# Designing a minibinder for a Bacillus hemerythrin domain-containing protein

The target is a hemerythrin domain-containing protein from Bacillus.

Target sequence: MLSCHHNGQFIEGLPLSPGLQLLKNEHVALNEQKKDIYDQARGLISSLSKGIYKIEEIIDLRDNVLSFFKELHAHSEKEEEYLFNMMAVHMDRHSGPLVVMELEHEEAKRLINQFLGNTEHSTDGKETSAAIENCRLIIEAYHVLSSHFMKEEQVLFPMAENVLSDDQKEDLWKHVANAS

Starting binder: MSEEELRELLREISKIAYEFFRGGISPRELRRRLLGIIRRFDIDDDTRAIAIDVIEFIIEYIEGRRR

Backbone model:
């Protein structure tokens, strides 16, 4: 009886299949990158609030956000094109968990794109309040994505492991591994 | 919140979700236990908001399955 429990593991006797595990593993680097840009944005808000404006720090944040957005986009496209499409065979795509996941992808990308657009020519005017508001877009994207990745890891990926067929799991792995 | 505390919170959520997928918990009991976990951890407001959002996501999924 004691050996039938897997402490902290969501799927009893069913660890994540390779495709789902690969998608979950991608969160490690994404979480590190998003934490880095979050910390940069917070530091900039603090400096800007004290009247200290350093354009080089805003440019550096923008470069890191661009790099993060490229990786986020590639990751979310694999989820939407393969994983969510496969799950939609088993559940309603336009209500329930799948629509929530897609809306969160859209919201995070919207916030980041707004930051990138607002900072494309940020050197023209050193307006402190606008710079603070731009940094807050990154703060908000961080919170959206932190909740999103936790929902995927604790709920969505285990749900997918339970509902996807063996053939779908095989196909997921092949597509996700090749698309990287 | 410390990294250790965040890991412990995720472990507790996982244990409860495991019992749900095995059919051992009603939706009402699932909500009670997840919210009870939040009350027991000394977590900052941002982490608490994330945890509550995850809990509401789980509950919404459960209620959606009843339709």
């Amino acid at each position: 009886m004691l050996s039938c429990h897997h402490n902290g593991q969501f799927i009893e006797g069913l660890p994540l299949s390779p495709g789902l595990q690969l998608l979950k593993n991608e969160h490690v680097a994404l979480n590190e990158q998003k934490k880095d840009i979050y910390d940069q944005a917070r530091g900039l808000i603090s400096s800007l609030s004290k009247g200290i404006y350093k354009i080089e720090e805003i440019i550096d944040l923008r470069d890191n956000v661009l790099s993060f957005f490229k990786e986020l986009h590639a990751h979310s496209e694999k989820e939407e094109e393969y994983l969510f499409n496969m799950m939609a065979v088993h559940m309603d795509r336009h209500s329930g968990p799948l629509v929530v996941m897609e809306l969160e992808h859209e919201e995070a990308k919207r916030l980041i794109n707004q930051f990138l657009g607002n900072t494309e020519h940020s050197t023209d005017g050193k307006e402190t309040s606008a710079a603070i508001e731009n940094c807050r877009l990154i703060i908000e994207a961080y919170h959206v994505l932190s909740s999103h990745f936790m929902k995927e890891e604790q709920v969505l990926f285990p749900m997918a492991e339970n509902v996807l067929s063996d053939d779908q799991k095989e196909d997921l792995w092949k597509h996700v591994a090749n698309a990287s | 919140m410390s990294e250790e505390e965040l890991r412990e919170l995720l472990r507790e959520i996982s244990k409860i979700a495991y019992e749900f997928f095995r059919g051992g918990i009603s939706p009402r009991e699932l909500r009670r236990r997840l919210l009870g976990i939040i009350r027991r951890f000394d977590i900052d407001d941002d982490t608490r908001a994330i945890a509550i959002d995850v809990i509401e996501f789980i509950i919404e999924y459960i209620e959606g399955r009843r339709r």

All structures and binding effects here are computed with a model rather than measured.

## The C-terminal end of binder helix 3

### Design 1: What do E60V and Y61W do to the starting binder?

Result: The pair is computed to be strongly favorable. Binder E60 has no consistent partner, whereas valine rests against target G96 and P97. Next door, tryptophan keeps the tyrosine's contacts with target P97 and M159 and also reaches M87 and M91. Both substitutions plausibly suit this nonpolar patch, though their shares cannot be separated.

The binder also repositions. Its R7 now meets target M150 and forms a salt bridge with E153, and its F57 reaches target L156, while binder S14 loses a hydrogen bond to target Q154. This design becomes the parent, the best so far and the base for further substitutions.

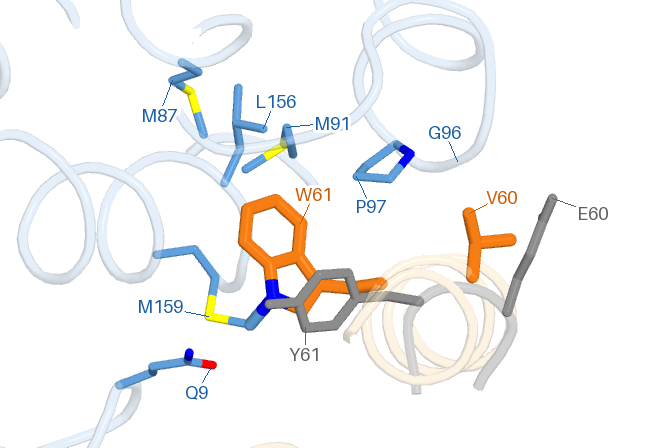
Y61W and E60V near target M87, M91, G96, P97 and M159, with old side chains gray, new ones orange and target residues blue. The close-ups each come from a single predicted structure, whose polar contacts are dashed; the text counts only contacts that most of the models share.

### Design 2: How does the parent respond to L10P and F57Q?

Result: The predicted effect is sharply negative, so the parent stays. Binder F57 lies among target P97, V100, M101, K151, V155 and L156. With glutamine there, the binder docks differently, and the new side chain hydrogen-bonds to target S147 and touches M150. In helix 1, proline keeps the leucine's contact with target Q154 but loses M150. Lost nonpolar contact and proline's tendency to disrupt helices could both contribute.

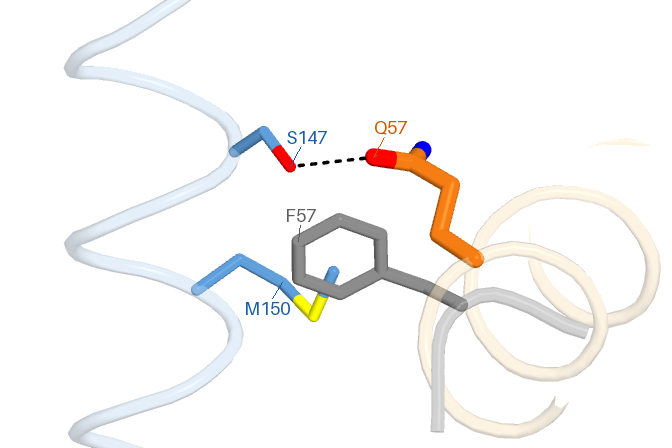
F57Q with target S147 and M150, the old binder laid onto the new pose.

### Design 3: What comes of F57Y with R65L?

Result: This combination is favored by the calculation and becomes the parent. Tyrosine retains the phenylalanine's neighbors except target L156, and adds a hydrogen bond to the backbone of target P97. Binder W61 also gains target V155. At position 65, arginine's hydrogen bond to target Q9 disappears, and leucine finds no regular partner. A ring that both fills the site and satisfies a backbone group is an appealing explanation, but F57Y is not tested alone.

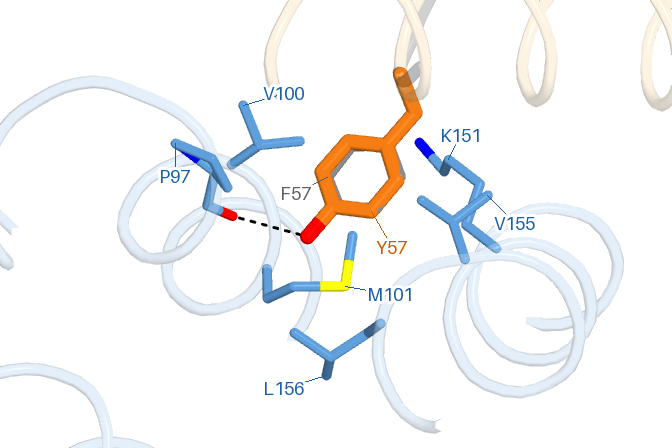
F57Y among target P97, V100, M101, K151, V155 and L156.

## Helix 1 and the first half of helix 3

### Design 4: What happens with L6F and D46G?

Result: The calculation strongly disfavors them, and neither is kept. Binder L6 only grazes target M150, and phenylalanine makes fuller contact. Binder D46 brushes target H143, a contact that glycine loses. These small changes do not explain so large a drop. Glycine may destabilize the start of helix 3, masking any benefit from the new ring.

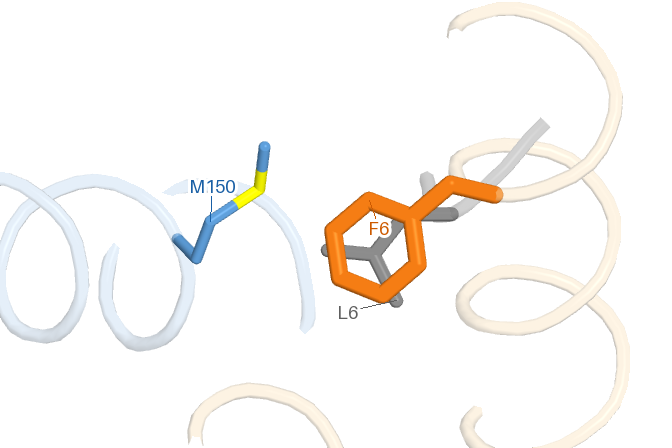
L6F beside target M150.

### Design 5: How do L10E and D53L fare?

Result: They are computed to be highly unfavorable, leaving the parent in place. The model cannot place this binder reliably, so only the old contacts offer clues. Binder L10 sits against target M150 and Q154, where a charge may be costly to bury. Binder D53 hydrogen-bonds to target S147 and forms a salt bridge with K151. Leucine can do neither, although it removes a negative charge close to target E104.

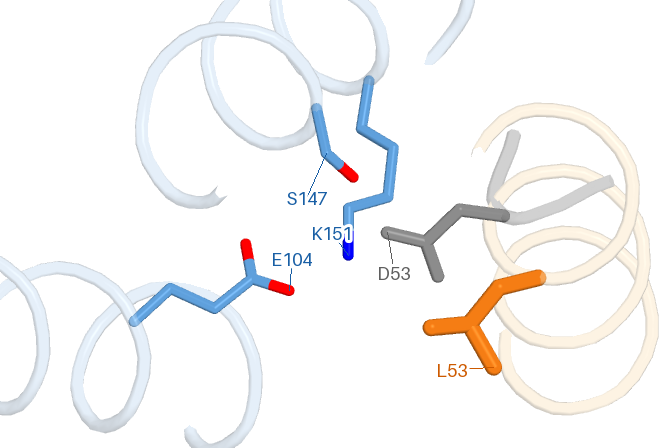
D53L near target E104, S147 and K151.

### Design 6: What is the effect of R7N and V54W?

Result: The predicted effect is strongly negative, and the pair is dropped. No dependable docked structure emerges. Asparagine is short and neutral, so it cannot reproduce binder R7's salt bridge with target E153. Binder V54 already fits against target M150 and K151, and tryptophan may be too bulky for that space.

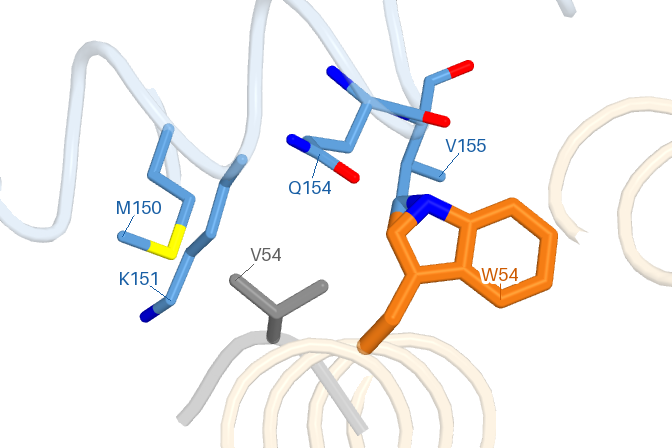
V54W with target M150, K151, Q154 and V155.

## The aromatic and nonpolar positions, and their polar neighbors

### Design 7: Where do Y18R and Y57D lead?

Result: This design is heavily disfavored by the calculation and is set aside. Its placement on the target is uncertain. Both substitutions trade a ring for a charge. Binder Y18 makes only glancing contact with target V155 and M159, but Y57 is surrounded by target residues, including V100, M101 and V155. Aspartate would probably leave that largely nonpolar site underfilled and its own charge poorly solvated.

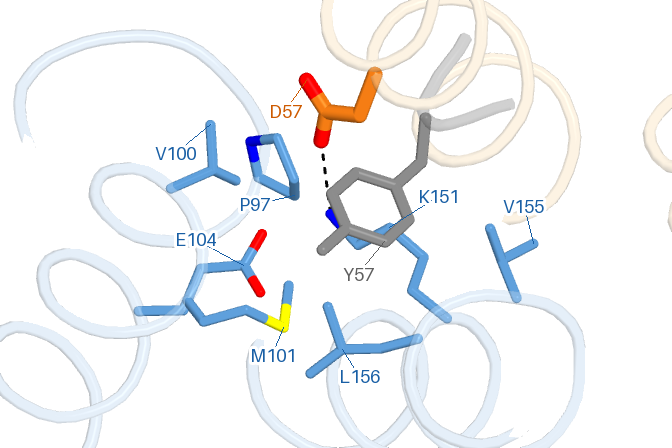
Y57D with target P97, V100, M101, E104, K151, V155 and L156.

### Design 8: What do E3K and I58V change?

Result: Together they are computed to be very unfavorable, so the parent stands. Lysine loses binder E3's light touch on target M150, while valine still reaches target V155, as isoleucine does. Binder F21 gains target F10, but the unchanged binder R7 loses both target M150 and its salt bridge with E153. A positive charge one helical turn from R7 may push it away, though the smaller valine could also matter.

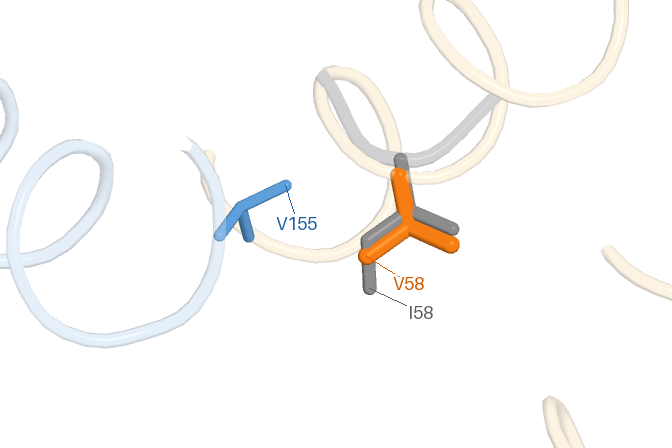
I58V beside target V155.

### Design 9: How does the interface respond to R7E and D53S?

Result: The predicted effect is negative by a wide margin, and both are discarded. Glutamate at binder position 7 makes no lasting contact, as might be expected of an acid facing target E153. Serine at 53 hydrogen-bonds to target K151, but aspartate's salt bridge and its hydrogen bond to target S147 are gone. The binder moves, and its I50 leaves target S147. Losing both charge pairs is a likely cause.

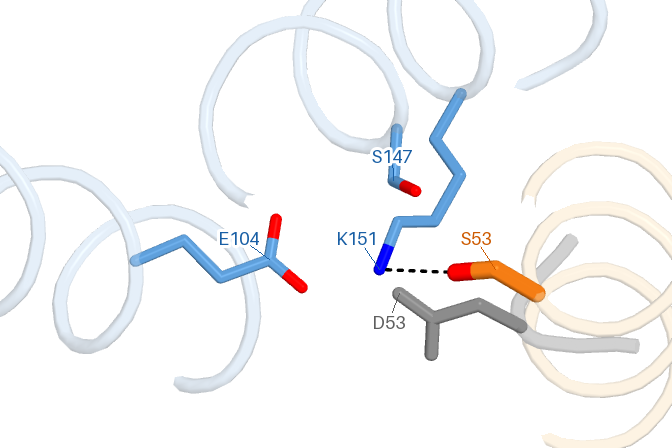
D53S near target E104, S147 and K151.

### Design 10: What follows from Y18F and I58L?

Result: The pair is computed to be favorable and is carried forward as the new parent. Binder Y18 only skims target V155 and M159, whereas phenylalanine settles against target F10, in a loop near the N-terminus. Without the hydroxyl, the ring may suit this aromatic neighbor better. Leucine at 58 keeps isoleucine's contact with target V155 and generally sits more comfortably in a helix. Binder V60 loses target G96. Either substitution could account for the gain.

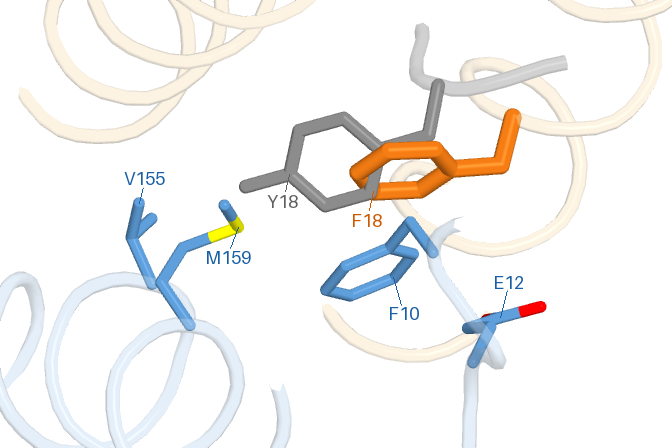
Y18F with target F10, E12, V155 and M159.

## The charged positions and the middle of the contact face

### Design 11: What happens with K15Y and D53R?

Result: The calculation disfavors them by a large margin, and the parent is retained. The model gives no trustworthy arrangement of the complex. Binder K15 has only a marginal contact with target E12 to lose. Arginine at 53 could in principle pair with target E104, but it also replaces the salt bridge to target K151 with a meeting of like charges, which may cost more.

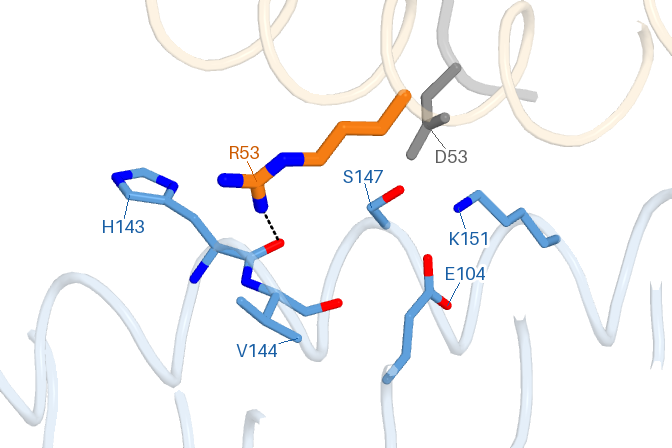
D53R near target E104, H143, V144, S147 and K151.

### Design 12: How do R7M and W61F compare with the parent?

Result: Their predicted effect is steeply negative, so neither is adopted. Methionine holds neither of binder R7's partners, target M150 and E153. Phenylalanine at 61 keeps target M87, M91, P97, V155, L156 and M159, but lacks tryptophan's reach to L2. As the binder slides, its L6 leaves target M150 and its F18 leaves target F10, although binder V60 and L65 gain target G96 and M91, respectively. With so much preserved at 61, the loss of arginine may be the larger problem.

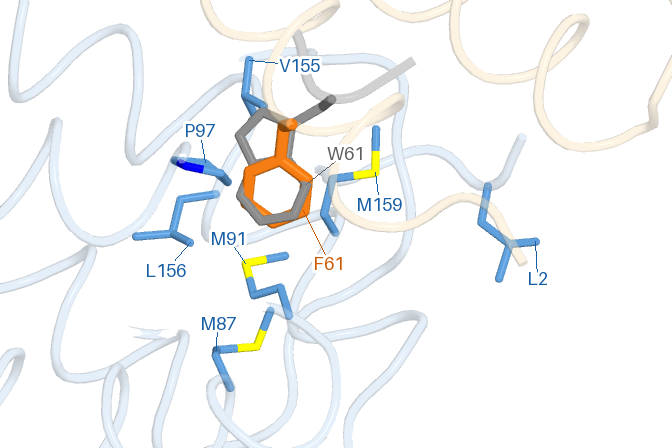
W61F among target L2, M87, M91, P97, V155, L156 and M159.

### Design 13: What do Y57M and L58Y do?

Result: They are computed to be deeply unfavorable, and the parent is unchanged. The binder's position cannot be predicted with confidence. Methionine is nonpolar, but it lacks binder Y57's flat ring and the hydroxyl for bonding to the target P97 backbone. Tyrosine at 58 may crowd target V155. Moving the aromatic residue one place along the helix also points it in a different direction.

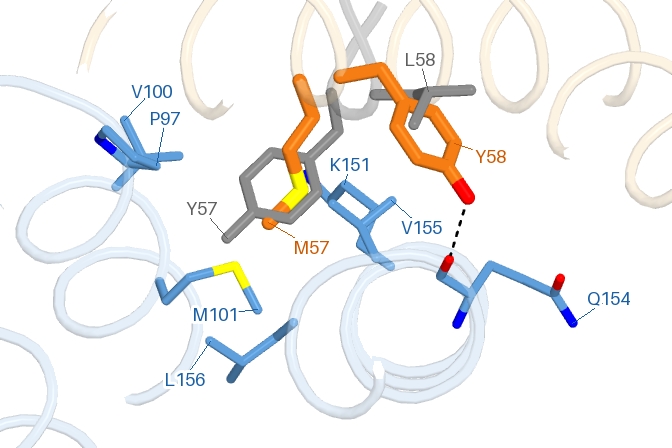
Y57M and L58Y with target P97, V100, M101, K151, Q154, V155 and L156.

### Design 14: What is the outcome of R7H and D53E?

Result: This pair is strongly disfavored by the calculation and is not carried forward. Histidine at binder position 7 still touches target M150 but makes no salt bridge with E153. Glutamate at 53 keeps the salt bridge to target K151 and stays near E104, yet it touches S147 without aspartate's hydrogen bond. The binder shifts, and its I50 loses target S146. These sites seem to need a particular geometry as well as suitable chemistry.

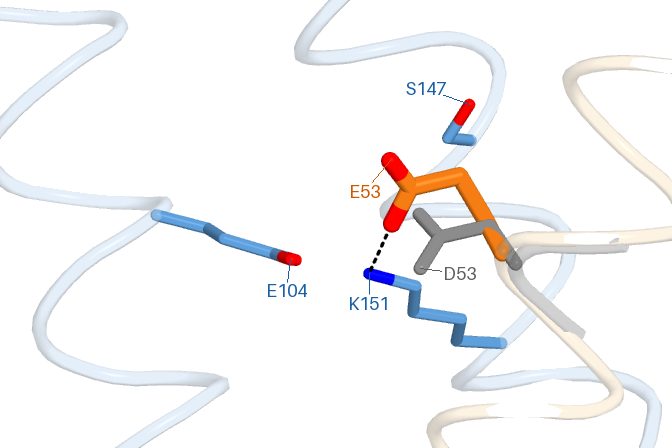
D53E near target E104, S147 and K151.

### Design 15: How do R7L and V60S affect the parent?

Result: The predicted effect is large and negative, so the parent remains. Leucine loses binder R7's contacts with target M150 and E153, suggesting that a nonpolar chain alone is not enough there. Serine at 60 only brushes target P97, against which valine sits firmly. The binder resettles, with its S14 gaining target I11 while its W61 and L65 both part from target L2.

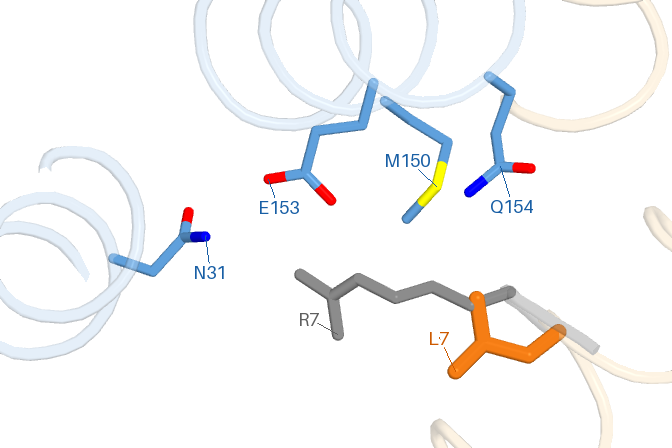
R7L near target N31, M150, E153 and Q154.

## What this target wants from a binder

The best design overall is design 10, which carries Y18F, F57Y, I58L, E60V, Y61W and R65L. It is predicted to bind far better than the starting binder, with a confidently modelled interface.

Final binder: MSEEELRELLREISKIAFEFFRGGISPRELRRRLLGIIRRFDIDDDTRAIAIDVIEYLIVWIEGLRR

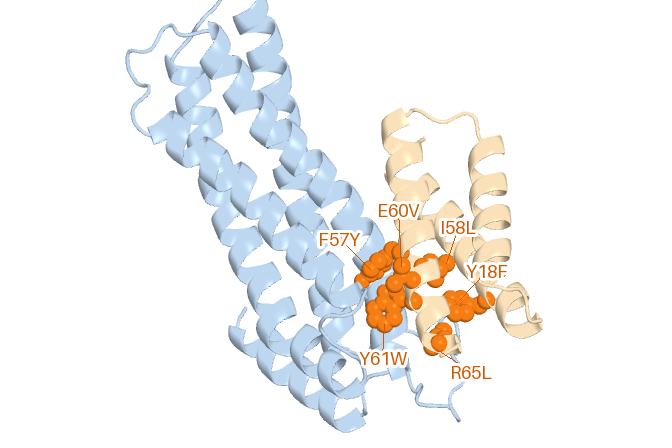
The final complex, with the target pale blue, the binder pale orange and the side chains that differ from the start as orange spheres.

The predictions favor an aromatic core on binder helix 3. Tyrosine at 57 lies against target V100, M101, K151 and V155 and hydrogen-bonds to the P97 backbone. Tryptophan at 61 spans target L2, M87, M91, P97, V155, L156 and M159. Modest nonpolar side chains surround them: binder V54 on target M150 and K151, L58 on V155, and V60 on P97. At the edges, binder F18 meets target F10, binder L65 meets target L2 and M159, and binder G64 makes a backbone hydrogen bond to target L2.

Target M150 is a second hub, also covered by binder E3, L6, R7, L10 and I50. Beside it, the calculation favors keeping arginine at binder position 7 for target E153, and aspartate at 53 for target S147 and K151, despite nearby E104. Every design that replaces either is predicted to be much worse.

The predictions also argue against losing the ring at 57, bulky aromatics at 54 or 58, charges at 10 or 18, and new proline or glycine in the helices. Because every substitution is tested with a partner, these preferences for single positions remain inferences.